Side-chain changes in a minibinder against a GGDEF domain-containing protein

The target is a GGDEF domain-containing protein from Neobacillus drentensis.

Target sequence: MKKNEQELFKYASFDMLTGVLNRRSGMEILSRHMGTGAESQEFILCYIDINDLKRTNDLYGHSTGDNLIKTCCETINRHLTSLDVLFRFGGDEFIIVFFEKNRDAGEELVCSIKRDLEAVNKTSQKPFSISASYGFYHYKPGTVVTLEEILEMADQEMYKEKSAHKSMSEAPKLAPEESFI

Starting binder sequence: MARYRVEAEGPNEDLDQEFREVAREAGEELADEIARILPDSEEEEYLYGVKVTREKDGETIPRQYLVTLRKVEE

The predicted pose of the binder on its target:
């Protein structure tokens, strides 16, 4: 029975909704390419968060939210080369790993993905609009850093992008809240 | 003489064995390169994500495979 359980975990390497690698498999690949061993490689990690998935689910149902996720994933996948890795990290979170690109090339590719998503939105007859936020981390072999740390750094960069997006509403001068004390 | 057993796993368990075989062949090429570049490697296993695209009936069909290279001695 232990053998069957191990086989089930092995065959459960993919996300059922999107068909890309699941979190466990993607994290295993990343960890194998980090450190000082012979398989350690330079890579660019891109952390991706799909905007407004909860709103889409609330307005149009989970079936529509699933279609949003699939469409975003398919659009990303069209831009990747054979050795680039895409995996689903969470419900609305994806990670791309680029092994053969520098930071500038990775950013250029993500800009192309963003433009393609905008084009899909303009020509789509779907009830939802797709956008995503991105953050990067550049890993060089021999860097003393954990996988958790690089994910956190990429997430922090992504959060700055989200904050910049909200700043389109003017930042009003706040009235002092302490006017009565 | 470092050699590697190459395995490829796909998302929809082999509905199209041609795609899996292409991913496995890409893994064989990676194994050959590793054997040439890193002949003294102590690593017993390498993991790759390999995207395979095929044109079938006018459609491009991308699939990502988990490719495992396991060192084999003798």
């Amino acid at each position: 029975m232990k053998k069957n359980e191990q086989e089930l975990f092995k065959y459960a390497s993919f996300d059922m909704l999107t068909g890309v690698l699941n979190r466990r498999s993607g994290m295993e690949i990343l960890s194998r390419h980090m450190g000082t061993g012979a398989e350690s490689q330079e890579f660019i990690l891109c952390y991706i968060d799909i905007n407004d998935l909860k709103r889409t689910n609330d307005l149009y149902g989970h079936s529509t939210g699933d279609n949003l996720i699939k469409t975003c994933c398919e659009t990303i996948n069209r831009h990747l080369t054979s050795l680039d890795v895409l995996f689903r990290f969470g419900g609305d979170e994806f990670i791309i790993v680029f092994f053969e690109k520098n930071r500038d090339a990775g950013e250029e590719l993500v800009c192309s993905i963003k433009r393609d998503l905008e084009a899909v939105n303009k020509t789509s007859q779907k009830p939802f609009s797709i956008s995503a936020s991105y953050g990067f981390y550049h890993y060089k072999p021999g860097t003393v850093v954990t996988l958790e740390e690089i994910l956190e750094m990429a997430d922090q960069e992504m959060y700055k992008e989200k904050s910049a997006h909200k700043s389109m509403s003017e930042a009003p001068k706040l009235a002092p809240e302490e006017s009565f004390i | 003489m470092a050699r590697y057993r190459v395995e490829a796993e796909g998302p929809n368990e082999d509905l199209d064995q041609e795609f899996r075989e292409v991913a496995r062949e890409a893994g064989e090429e990676l194994a050959d390169e590793i054997a040439r570049i890193l002949p003294d490697s102590e690593e017993e296993e390498y993991l790759y994500g390999v995207k395979v695209t095929r044109e079938k009936d006018g459609e491009t069909i991308p699939r990502q495979y988990l490719v495992t290279l396991r060192k084999v001695e003798e």

All structures and effects on binding described here are computed, not measured, and may be mistaken.

Trial 1 makes three changes to the starting binder: A to P at position 2, E to V at position 43, and Y to F at position 65. Together they are expected to help, and the variant becomes the current lead. Binder E43, in a loop, holds its negative charge near the target's E39, whereas valine keeps the packing without the charge. Position 2 makes no lasting contact, and either ring at 65 only grazes target F14. Binder E9 also gains contact with target F9. Relief of repulsion is a plausible explanation, though no change is tested alone.

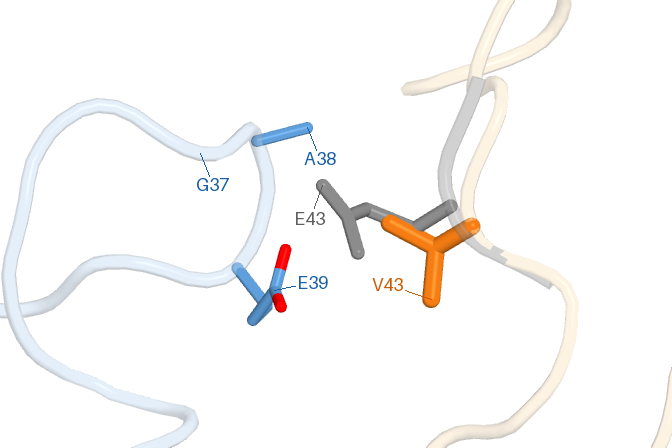
E to V at position 43, with the old side chain gray, the new one orange, and target G37, A38 and E39 blue. Each close-up shows one of several predicted models, with close polar atoms joined by dashes; only those that persist from model to model count as bonds in the text.

Trial 2 changes P to F at position 62 and is predicted to diminish binding sharply. The proline, in the binder's third strand, rests against target N77. With phenylalanine, the binder cannot be placed reliably on the target. The large ring may not fit, or the strand may depend on proline's restricted backbone.

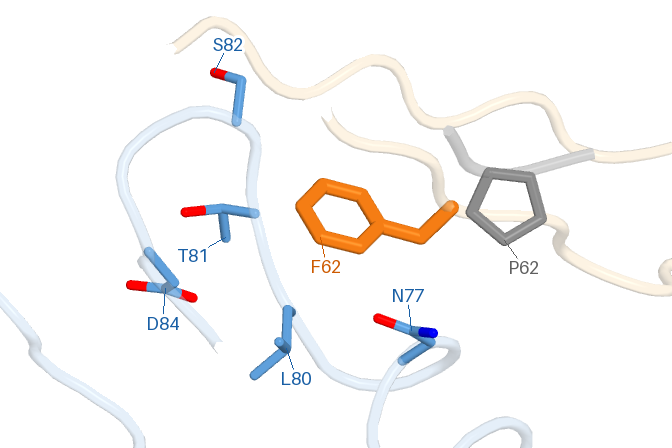
P to F at position 62, near target N77, L80, T81, S82 and D84.

Trial 3 combines L to N at position 30, L to I at position 38, and K to I at position 51, giving a far poorer predicted binder. In the current lead, helix residue L30 touches target L83, and loop residue L38 touches target A38. Binder K51, in the second strand, hydrogen bonds to the backbone of target N77 and L80. The variant has no dependable binding mode. Isoleucine's side chain cannot make those bonds, and asparagine is a poor partner for a leucine, so the damage could have several sources.

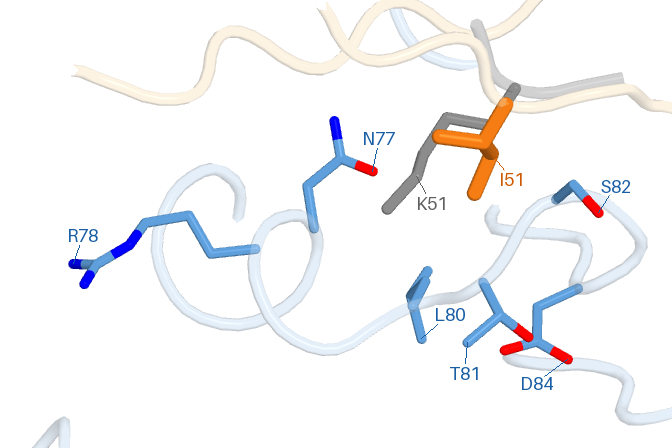
K to I at position 51, beside target N77, L80, S82 and their neighbours.

Trial 4, Y to F at position 46, is expected to make little difference. Either ring on the binder's second strand lies against target E39, suggesting that the hydroxyl adds little. Binder E9 loses its contact with target F9 at no evident cost. The current lead keeps Y46.

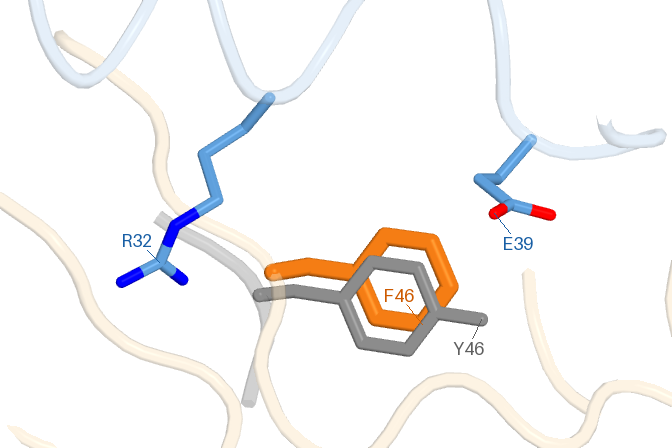
Y to F at position 46, with target R32 and E39.

Trial 5 changes E to D at position 45, Q to R at position 64, and L to A at position 66. This variant is predicted to bind much worse. In the current lead, E45 forms a salt bridge and a backbone hydrogen bond with target R32. On the third strand, Q64 meets target L21 and hydrogen bonds to the backbone of target L86, while binder L66 covers target F9, L21 and I29. No convincing complex emerges afterwards. A shorter acid, a bulky new charge and lost hydrophobic surface could each contribute.

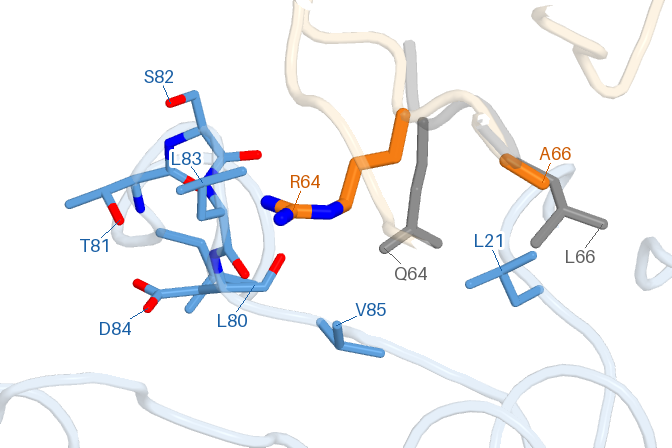
Q to R at position 64 and L to A at position 66, overlaid on the earlier design's pose with target L21 and L80 through V85.

Trial 6 pairs G to K at position 10 with P to S at position 11, which is expected to hurt greatly. In this binder loop, G10 brushes target K10 and F14, and P11 sits against target F14 and G19. The variant's placement is uncertain. Lysine may be repelled by target K10, and serine lacks proline's nonpolar ring, but the two effects cannot be separated.

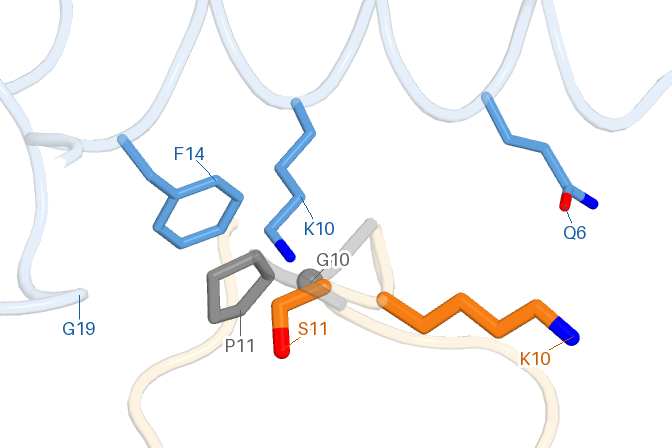
G to K at position 10 and P to S at position 11, with target Q6, K10, F14 and G19.

Trial 7 introduces P to I at position 11, K to N at position 51, and Q to L at position 64. The set is predicted to diminish binding severely and yields no trustworthy arrangement of the two chains. Isoleucine reshapes the loop that meets target F14 and G19, asparagine may be too short to reach the backbone of target N77 and L80, and leucine cannot replace the hydrogen bond to target L86. Any of these might be responsible.

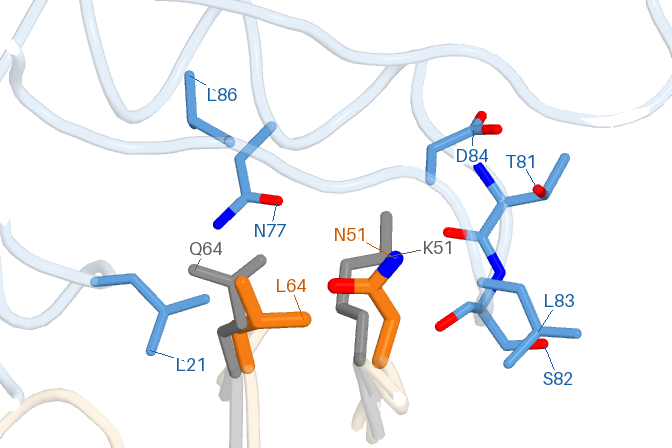
K to N at position 51 and Q to L at position 64, overlaid on the earlier design's pose near target L21, N77, S82 and L86.

Trial 8 changes only K to E at position 51, and the result is a much poorer predicted binder. Lysine lies along target L80 and S82 and donates hydrogen bonds to the target backbone, while the glutamate variant finds no clear seat. Glutamate cannot donate to backbone carbonyls and may also be repelled by nearby target D84.

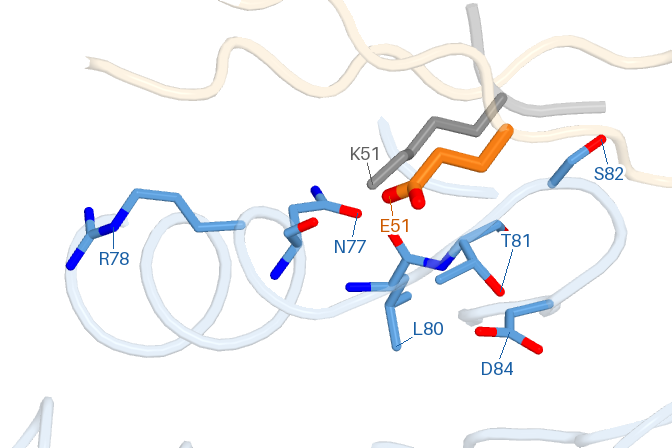
K to E at position 51, among target N77, R78, L80, T81, S82 and D84.

Trial 9, L to K at position 47, is expected to hurt badly. This second-strand leucine nestles against E28 and I29 on a target helix, and without it the complex is no longer modelled with confidence. Although lysine might seem a good partner for target E28, the site appears to prefer a nonpolar side chain, perhaps because target I29 is hydrophobic and the positive target R32 is close.

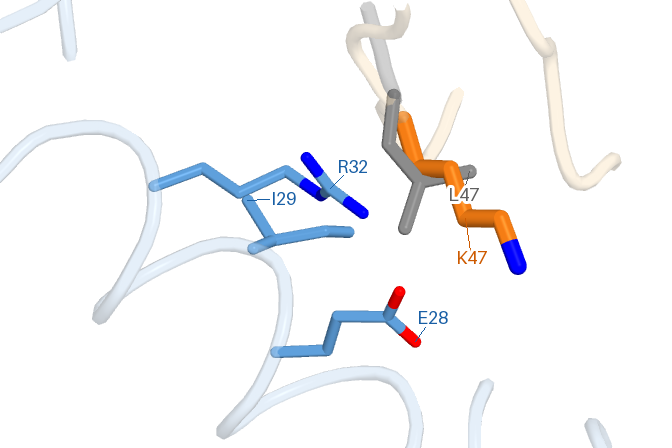
L to K at position 47, with target E28, I29 and R32.

Trial 10 changes Q to F at position 64, and the variant is predicted to bind far worse. Glutamine both touches target L21 and hydrogen bonds to the backbone of target L86, whereas phenylalanine leaves the binder without a reliable position. This single change suggests that a bulky hydrophobic ring cannot stand in for the slimmer, polar amide.

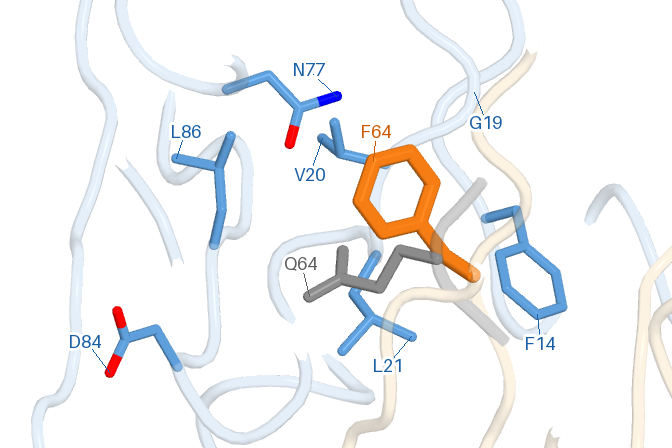
Q to F at position 64, near target F14, V20, L21, N77 and L86.

Trial 11 combines N to G at position 12 with T to F at position 68. The pair is predicted to boost binding, and both changes enter the current lead. Neither old residue makes a persistent target contact. Now F68, on the third strand, packs against target F9, loop residue G12 skims target K10, and binder L66 gains contact with target S25. Pairing two aromatic rings is an attractive explanation, but glycine's flexibility could also matter.

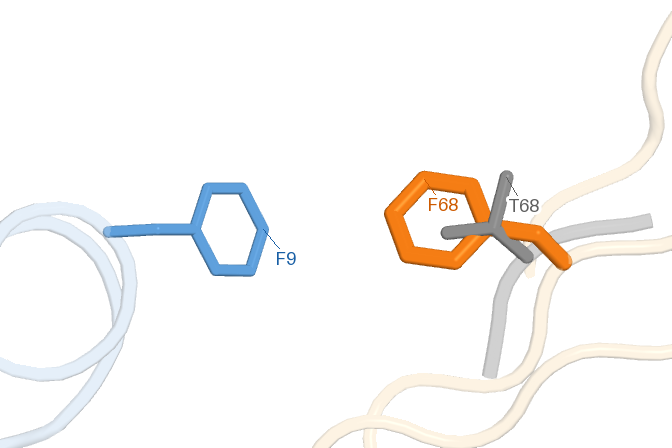
T to F at position 68, with target F9.

Trial 12 changes E to G at position 9 and Q to M at position 64, producing a far poorer predicted binder. Binder E9, in the first strand, touches target F9 in the current lead, and glycine removes that side chain and may loosen the strand. Methionine resembles glutamine in length but lacks the amide that bonds to target L86. With no credible complex to inspect, either change could be to blame.

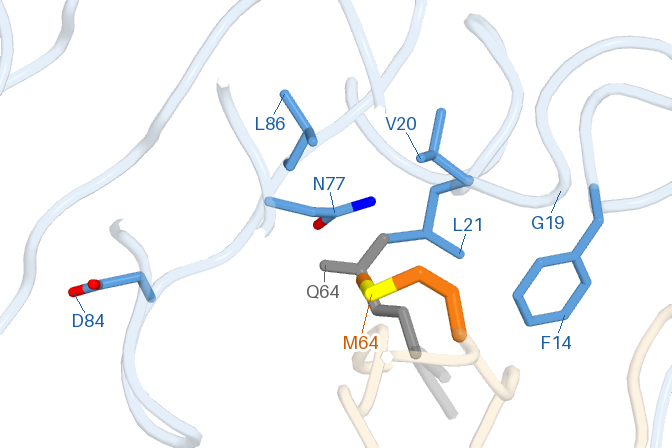
Q to M at position 64, near target F14, V20, L21, N77 and L86.

Trial 13, G to W at position 12, is expected to hurt. Glycine's light touch on target K10 disappears, and tryptophan finds no stable partner. Elsewhere, binder V43 gains contact with target A38 as binder L38 loses it, binder Y48 gains a hydrogen bond to target Q41, and binder E45 loses its backbone hydrogen bond to target R32. These mixed shifts do not clearly explain the result, though the loop may simply favor glycine.

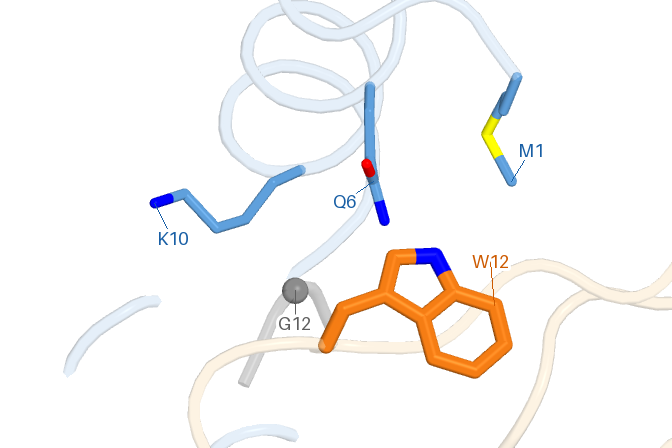
G to W at position 12, with target M1, Q6 and K10.

Trial 14 makes two changes, Y to I at position 46 and P to L at position 62, and is predicted to diminish binding greatly. In the current lead, Y46 rests on target E39 and P62 on target N77, but the variant's contacts cannot be assigned with confidence. The outcome echoes the loss of proline in trial 2, although removing the aromatic ring at 46 may add to it.

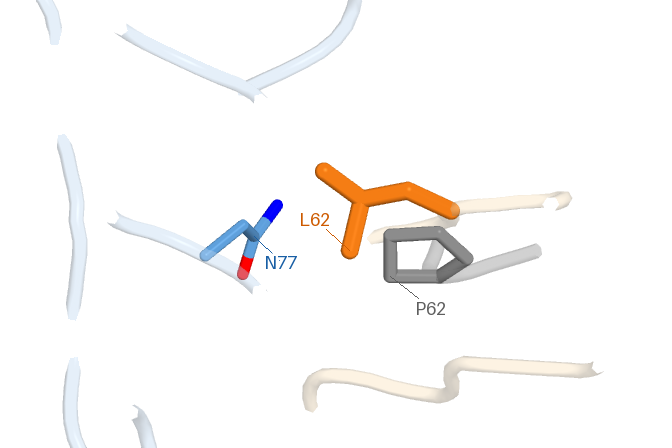
P to L at position 62, overlaid on the earlier design's pose with target N77.

Trial 15 changes K to Y at position 51. The variant is predicted to bind better and becomes the current lead. Tyrosine gives up lysine's hydrogen bonds to the backbone of target N77 and L80, but makes its own to N77 and lies against target N77, L80, T81 and D84. The bond between its backbone and that of target S82 remains. Binder Y48 gains contact with target L83, while binder E9 and L66 part from target F9 and S25, respectively. Positive charge thus seems unnecessary here, and the ring probably offers broader packing while still supplying a far-reaching hydrogen bond donor.

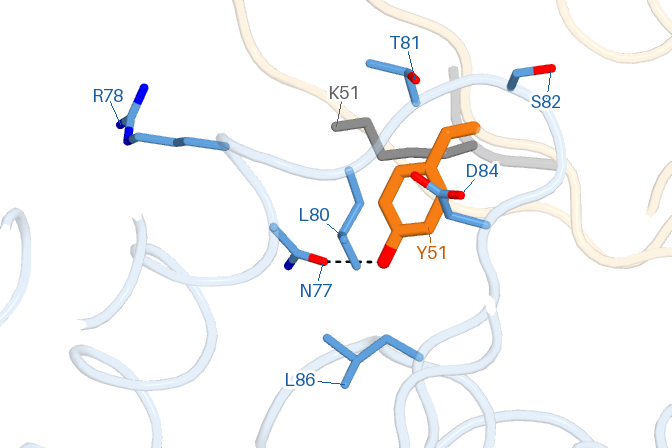
K to Y at position 51, among target N77, L80, T81, S82 and D84.

Trial 16 changes S to D at position 41, Y to K at position 51, and Q to N at position 64. This is a poorer predicted binder than the current lead. Either loop residue at 41 only grazes target A38. Lysine recovers its backbone hydrogen bonds but loses tyrosine's wider packing, and binder Y48 leaves target L83. The shorter N64 trades target L21 and L86 for contact with target V20 and a hydrogen bond to target N77. Undoing trial 15 could account for the decline, so asparagine's own effect is unclear.

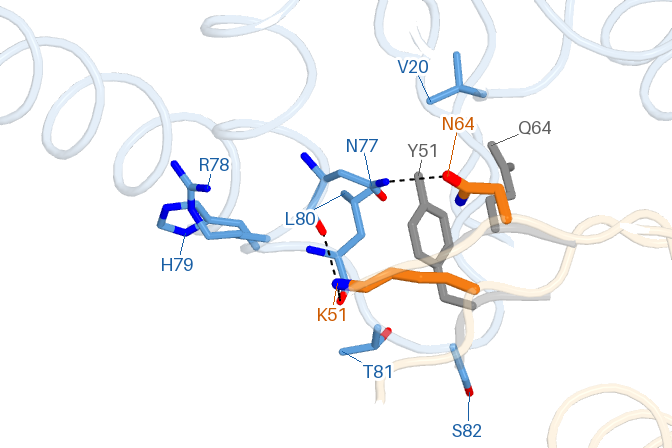
Y to K at position 51 and Q to N at position 64, with target V20 and N77 through S82.

Trial 17 pairs V to E at position 43 with Y to K at position 51, and the combination is expected to hurt. Glutamate again sits near the like charge of target E39, and lysine covers less of the target loop than tyrosine. Binder E45 loses its backbone hydrogen bond to target R32, and binder Y48 loses contact with target L83. The result agrees with trials 1 and 15 without showing how much each reversal costs.

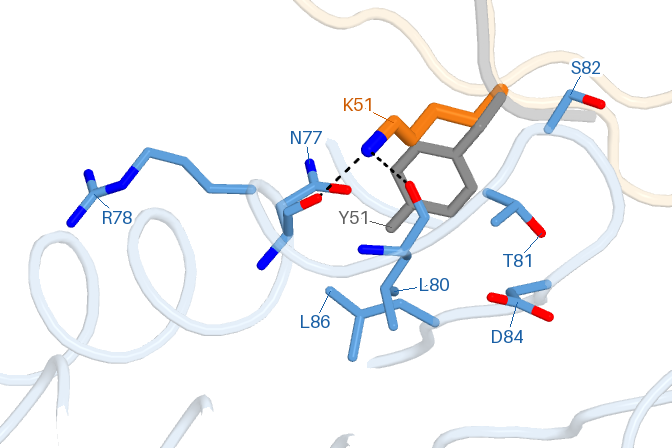
Y to K at position 51, near target N77, L80, T81, S82 and D84.

The best design overall comes from trial 15 and is predicted to bind far better than the start, with a confidently modelled interface. It carries forward P2, G12, V43, Y51, F65 and F68.

Final binder sequence: MPRYRVEAEGPGEDLDQEFREVAREAGEELADEIARILPDSEVEEYLYGVYVTREKDGETIPRQFLVFLRKVEE

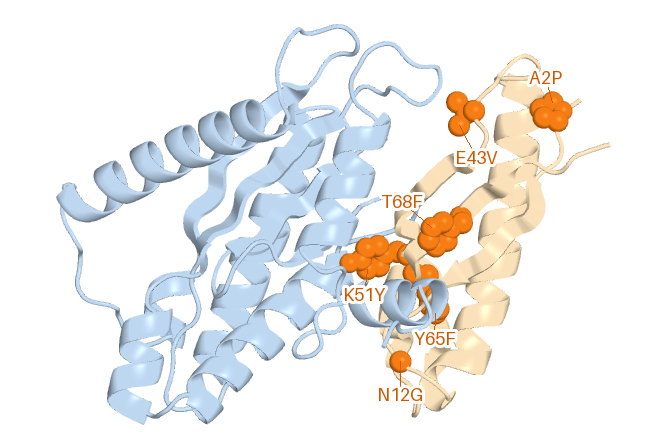
The whole final complex, with the target pale blue, the binder pale orange, and side chains that differ from the start as orange spheres.

Against this target, the predictions favor an interface carried by the binder's second and third strands. Position 47 suits a nonpolar leucine against target E28, I29 and R32. Position 51 does best with tyrosine, which combines broad packing with a hydrogen bond to target N77. Position 64 favors glutamine, whose amide reaches the backbone of target L86, and position 62 favors proline, while either tyrosine or phenylalanine serves at 46.

The supporting features are less certain, since none is tested alone. They include an acid at 45 for target R32, tyrosine at 48 against target H33 and L83, proline at 11 against target F14, leucines at 30 and 66 on hydrophobic target residues, an uncharged residue at 43 beside target E39, and phenylalanine at 68. The predictions argue against lysine at 47, an acid at 51, bulky rings at 12, 62 or 64, and probably any replacement at 64 that gives up the amide.